Biochemist: The target is a bacterial toxin: MKNLKFSRQAVLDIEEIYLYGFINFGEGQADSYASRMQKNLEIISSNPDIGRLDSRINPAIHRFDFARHAIFYDVTDSEIIIIRILHITMDFLQHLSQN

The starting design is an 89-residue minibinder: MSEELRRELREAVREVVEKFKPRDAKEFAEDRELRRRAAAYVRARRPRLIAEGYRLASELYPDESPEEKRIMAEAFFFVEVYRELLRRQ

The two are predicted to dock like this:
Amino acid sequence: MKNLKFSRQAVLDIEEIYLYGFINFGEGQADSYASRMQKNLEIISSNPDIGRLDSRINPAIHRFDFARHAIFYDVTDSEIIIIRILHITMDFLQHLSQN
Amino acid sequence: MSEELRRELREAVREVVEKFKPRDAKEFAEDRELRRRAAAYVRARRPRLIAEGYRLASELYPDESPEEKRIMAEAFFFVEVYRELLRRQ
Repeated sequence: MKNLKFSRQAVLDIEEIYLYGFINFGEGQADSYASRMQKNLEIISSNPDIGRLDSRINPAIHRFDFARHAIFYDVTDSEIIIIRILHITMDFLQHLSQN
Repeated sequence: MSEELRRELREAVREVVEKFKPRDAKEFAEDRELRRRAAAYVRARRPRLIAEGYRLASELYPDESPEEKRIMAEAFFFVEVYRELLRRQ
């Protein structure tokens, strides 16, 4: 099992997703969605091959879709680095170039 | 959460609102850099609140990594700032 790390932007993505859920759907829904997302992050940690390389994105990056979000990550020898978590309606190319 | 910690949370929320002066709840929710600075401010001055947020995250998400729990602790604090800004509107 590799260590799970988060880019600075991924930290902001997770925080915004929770806040958005709270604002639009209430605390119960935000908590439920956060719990489900975090369980899927642990699945990626245990089995990084579950995500597919998305070659439309340069450089290619692993992608795993969960509900209304796509989780983008890199895999190294000892770590899985969550790069971004973007809503499926977003322009991934634009948002992945924004560091 | 104890009454003492609840009072400390209200104080920290007021400090953030007064120091960073978001126009309203919407601006706070949409401004990544403002929230980043608010989180850094609270981490520096209110370690007991950060620990309580981490404890709450650990109860809600017991199997998550320490880093995930720290992220959620910040998100919980942002919700409290958002609630305070709504109350003032």

How does it sit?

Structural biologist: Every structure and outcome here comes from computation rather than experiment. The binder's fifth helix lies along target F6, I14, Y18 and F22. Its third helix brings R32 and R35 to an acidic patch formed by target D13 and E16, and a loop meets target A34, S35 and Q38.

Biochemist: What does R32E+Y82R do?

Structural biologist: Binder R32 forms salt bridges with target D13 and E16 and a hydrogen bond to Q9, while binder Y82 rests on target F22 and I23. The design ranks far lower than the start, with no reliable placement. Either mutation could be responsible.

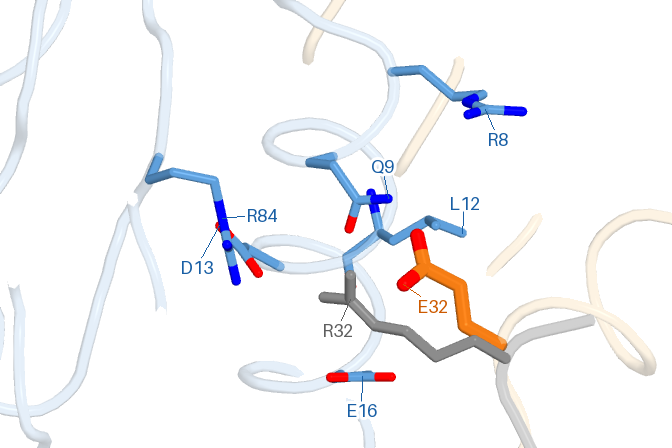
R32E is overlaid on the earlier pose, with the old side chain gray, the new one orange and target residues, including D13 and E16, blue. Each close-up shows one of several predicted models, with close polar atoms joined by dashes; the discussion ignores those that don't recur across predictions.

Biochemist: And E67R?

Structural biologist: Binder E67 lies against target F6. The modelled interaction gets much weaker, and no dependable arrangement emerges. The charge reversal may be unfavorable, though that contact alone doesn't explain why.

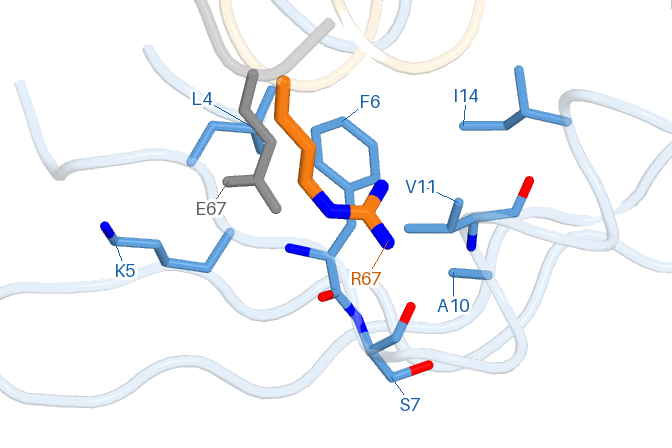
E67R is overlaid on the earlier pose near target K5 and F6.

Biochemist: What about Y61F?

Structural biologist: Y61, in the binder's loop, touches target A34 and S35. This ranks far lower, with an uncertain placement. Only a hydroxyl is removed, so that polar group probably matters.

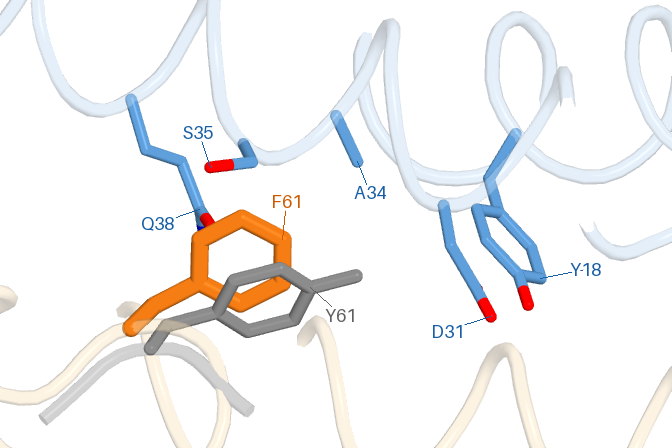
Y61F is overlaid on the earlier pose beside target D31, A34 and S35.

Biochemist: How does A25P fare?

Structural biologist: A25, in the binder's second helix, has no consistent target contact. The design ranks higher and becomes the running best. Proline has none either, but binder R32 gains packing against target D13, and binder F78 against target L19. Its restricted backbone may help position the helices.

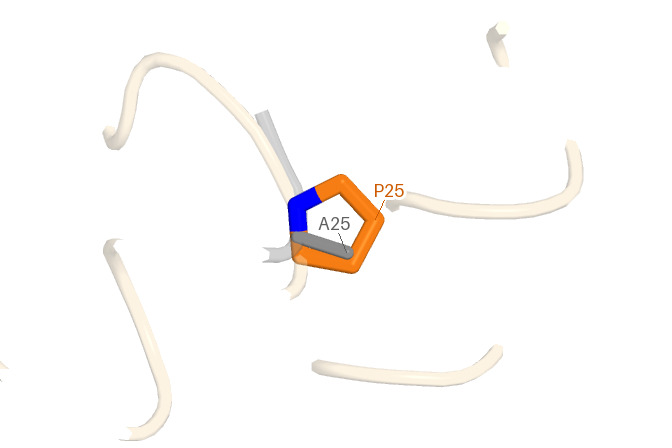
A25P is shown with no target residue close enough to draw.

Biochemist: With P25 carried forward, what does R32H do?

Structural biologist: Binder R32 bridges target D13 and E16, touches L12, and hydrogen-bonds to Q9, including its backbone. The design ranks far below the running best and cannot be placed reliably. Histidine, shorter and mostly neutral, probably cannot sustain those salt bridges.

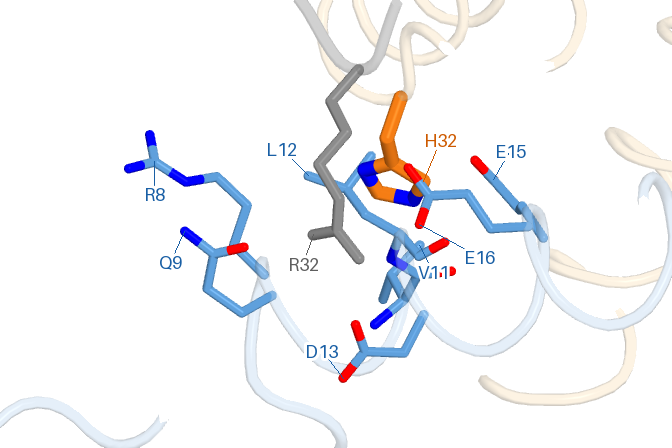
R32H is overlaid on the earlier pose near target Q9, D13 and E16.

Biochemist: And R32E alone?

Structural biologist: It replaces the same arginine at the acidic patch. The modelled interaction gets much weaker, again without a clear pose. Glutamate would be expected to repel target D13 and E16.

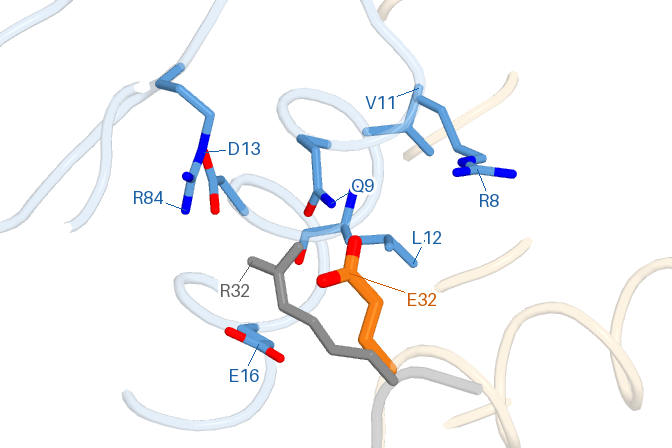
R32E is overlaid on the earlier pose beside target D13, E16 and R84.

Biochemist: What about R32W+Y61T?

Structural biologist: Binder R32 holds that same network, and binder Y61 now hydrogen-bonds to target D31 besides touching A34 and S35. The pair ranks far lower, leaving the placement unresolved. Tryptophan lacks the charge and threonine the reach, so either could contribute.

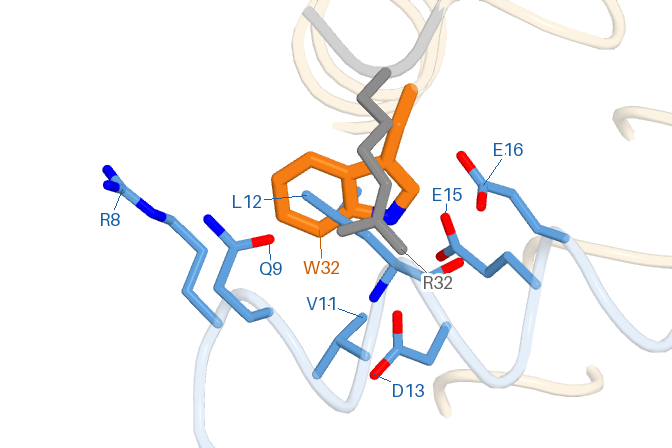
R32W is overlaid on the earlier pose near target L12, D13 and E16.

Biochemist: What happens with E64Y?

Structural biologist: E64, in the binder's loop, leans on target Q38. The modelled interaction gets much stronger, making this the running best. Tyrosine keeps that contact and hydrogen-bonds to the backbone of target A34. That may anchor the loop, although packing also shifts elsewhere.

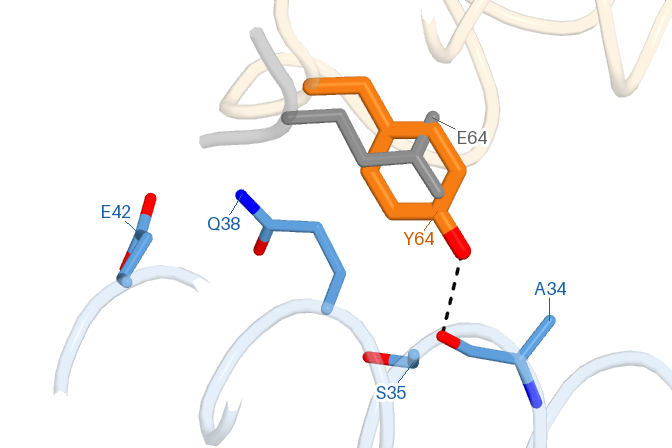
E64Y is shown with target A34 and Q38.

Biochemist: Keeping P25 and Y64, how does Y82V do?

Structural biologist: Binder Y82, on the fifth helix, now rests on target I23. The design ranks lower. Valine touches both target F22 and I23, so the contacts don't readily explain the drop; perhaps it covers them less fully than a ring could.

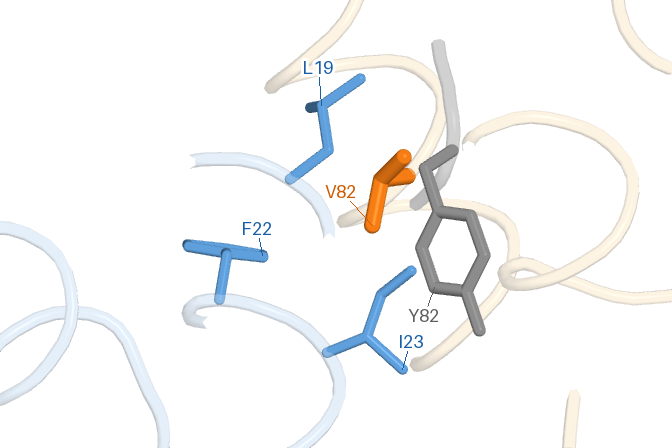
Y82V is shown with target L19, F22 and I23.

Biochemist: And Y82S?

Structural biologist: The same ring against target I23 is replaced, and the design ranks far lower. Serine touches target F22 instead, and binder R35 loses its salt bridge to target E16. A small polar side chain probably suits this hydrophobic patch less than valine does.

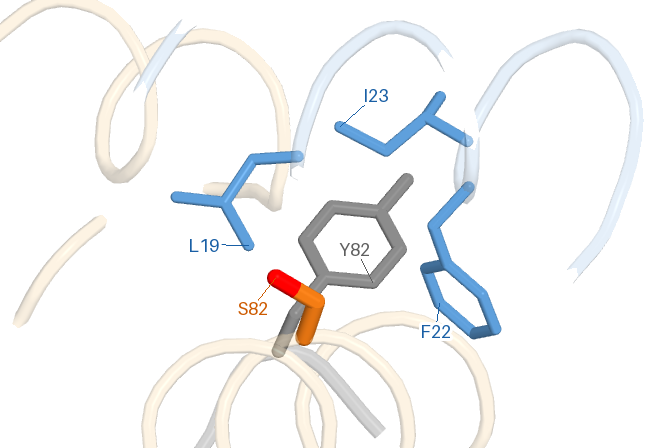
Y82S appears beside target L19, F22 and I23.

Biochemist: What does E67R+E68R do?

Structural biologist: Both binder glutamates contact target F6. The modelled interaction gets much weaker. Binder R67 only grazes target F6 and V11, while binder R68 hydrogen-bonds to target Q38. Reduced packing around F6 may be the cost, though the mutations' shares are unclear.

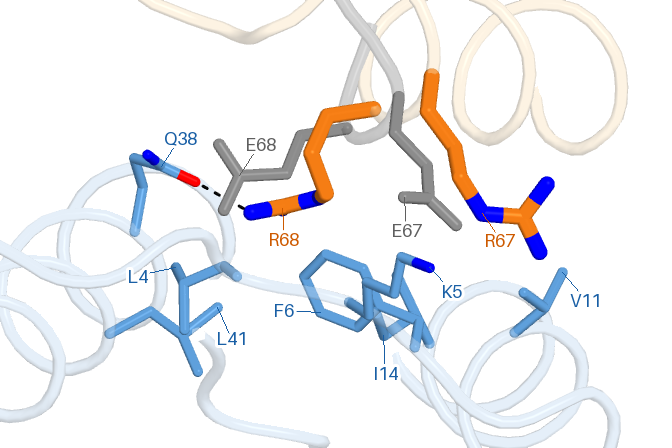
E67R+E68R is shown with target F6, V11 and Q38.

Biochemist: How about E74I?

Structural biologist: Binder E74 sits near the like charge of target E15. The ranking is essentially unchanged, so the running best stays. Isoleucine contacts E15, and binder R43 gains a salt bridge to it, but binder I71 and A75 lose their contacts there. These changes may cancel.

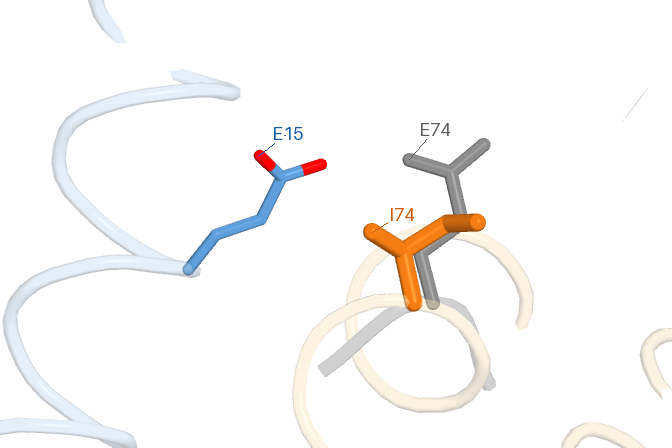
E74I is shown beside target E15.

Biochemist: And R83Y?

Structural biologist: Binder R83 lies against target F22. This design ranks far lower. Tyrosine still touches F22, while binder R36 loses target L12, which hardly explains so large a drop. Charge may matter, since R83 pairs with target E27 in the starting design.

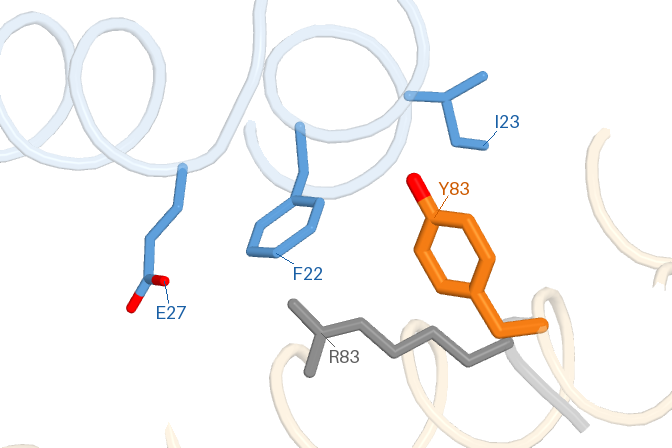
R83Y is shown with target F22, I23 and E27.

Biochemist: What comes of Y64R?

Structural biologist: Binder Y64 touches target Q38 and hydrogen-bonds to the backbone of A34. The modelled interaction gets much weaker. Arginine retains both contacts, so they don't account for the result. Its charge or flexibility may be unfavorable here.

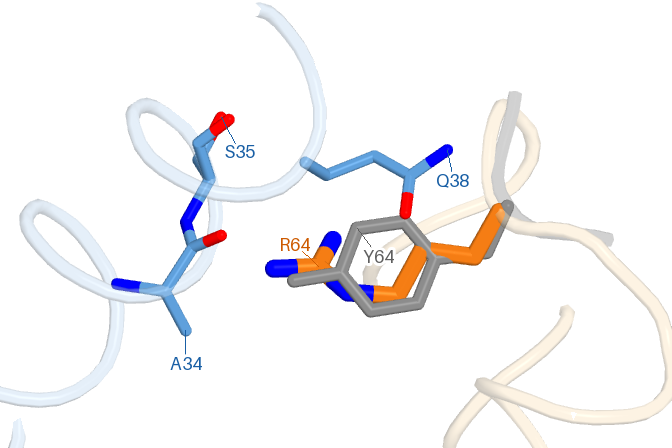
Y64R appears with target A34, S35 and Q38.

Biochemist: What about F78M?

Structural biologist: F78, on the binder's fifth helix, presses against target E15. The design ranks far lower. Methionine keeps that contact, while binder I71 loses E15 and binder R35 gains a salt bridge to it. The rigid ring may support this arrangement better, but the contacts are inconclusive.

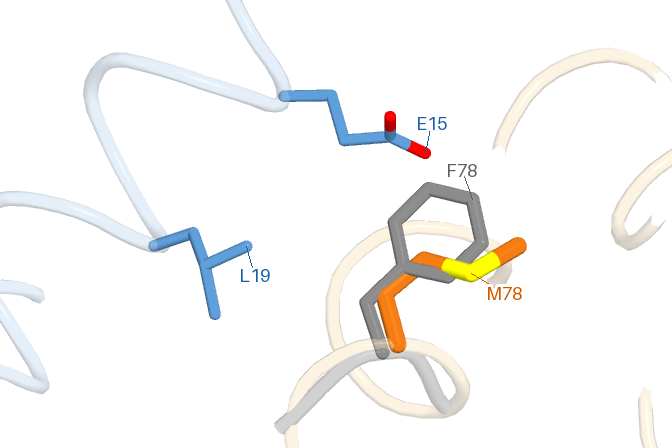
F78M is shown with target E15 and L19.

Biochemist: How does Y64A+E68F fare?

Structural biologist: Binder Y64 meets target A34 and Q38, and binder E68 touches target F6. The pair ranks higher and becomes the running best. Binder A64 touches Q38 and hydrogen-bonds to it through its own backbone. Binder F68 nestles among target F6, I14, A34, M37, Q38 and L41. Filling that largely hydrophobic pocket plausibly helps, and alanine may leave room, but neither mutation is seen alone.

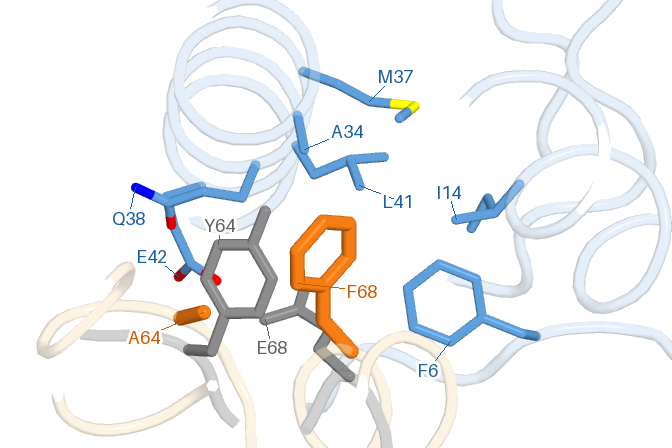
Y64A+E68F is shown with target F6, I14, M37, Q38 and L41.

Biochemist: With P25, A64 and F68 in place, what does M72I do?

Structural biologist: Binder M72 contacts target Y18 and A34. The modelled interaction stays about the same, and methionine is retained. Isoleucine only brushes target I14, Y18 and A34, while binder Y61 gains a hydrogen bond to the backbone of target D31, possibly offsetting the looser fit.

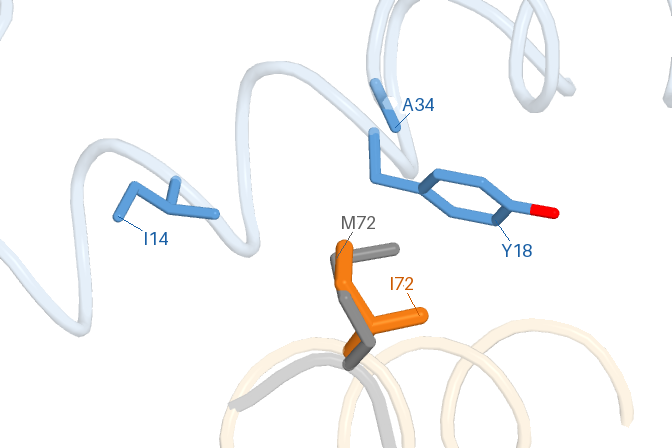
M72I appears beside target I14, Y18 and A34.

Biochemist: And E67D+F78M?

Structural biologist: Binder E67 touches target F6, and binder F78 touches target E15. The design ranks about level with the running best, which stays. Aspartate preserves the charge and the F6 contact, while methionine reaches both target E15 and L19. That added packing may explain why F78M is tolerated here, but either E67D or the changed background could be responsible.

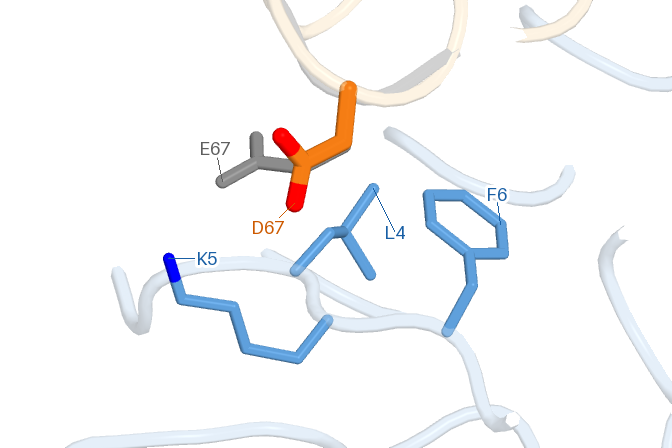
E67D is shown with target L4, K5 and F6.

Biochemist: Which design is best overall?

Structural biologist: The one carrying A25P+E64A+E68F, which ranks far higher than the start and has a confidently predicted interface: MSEELRRELREAVREVVEKFKPRDPKEFAEDRELRRRAAAYVRARRPRLIAEGYRLASELYPDASPEFKRIMAEAFFFVEVYRELLRRQ

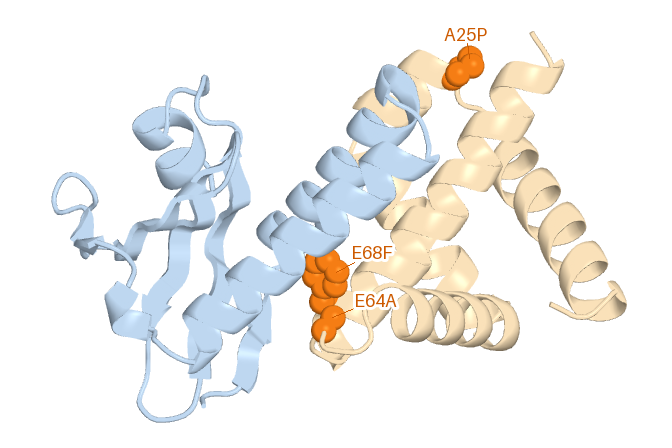
The final complex shows the target in pale blue, the binder in pale orange and side chains differing from the start as orange spheres.

Biochemist: What does this target want from a binder?

Structural biologist: The predictions favor positive charge facing target D13 and E16, supplied by binder R32 with R35 alongside. They also favor a hydrophobic face on the fifth helix: binder F68 and I71 meet target F6 and I14, while binder M72, A75, F76 and V79 cover target Y18. Near target F22, I23 and E27, they prefer a large aromatic at binder position 82 and arginine at 83.

Elsewhere on the binder, they favor proline at 25, tyrosine with its hydroxyl at 61, and an acidic residue at 67. Position 64 does well as tyrosine, or as alanine together with F68. Phenylalanine is the safer choice at 78, where methionine depends on context, while 72 and 74 tolerate isoleucine.

They argue against histidine or glutamate at 32, arginine at 64 or 67, small side chains at 82, especially polar ones, and tyrosine at 83. Keeping a contact is not always enough, since several replacements touch the same target residues and still rank far lower.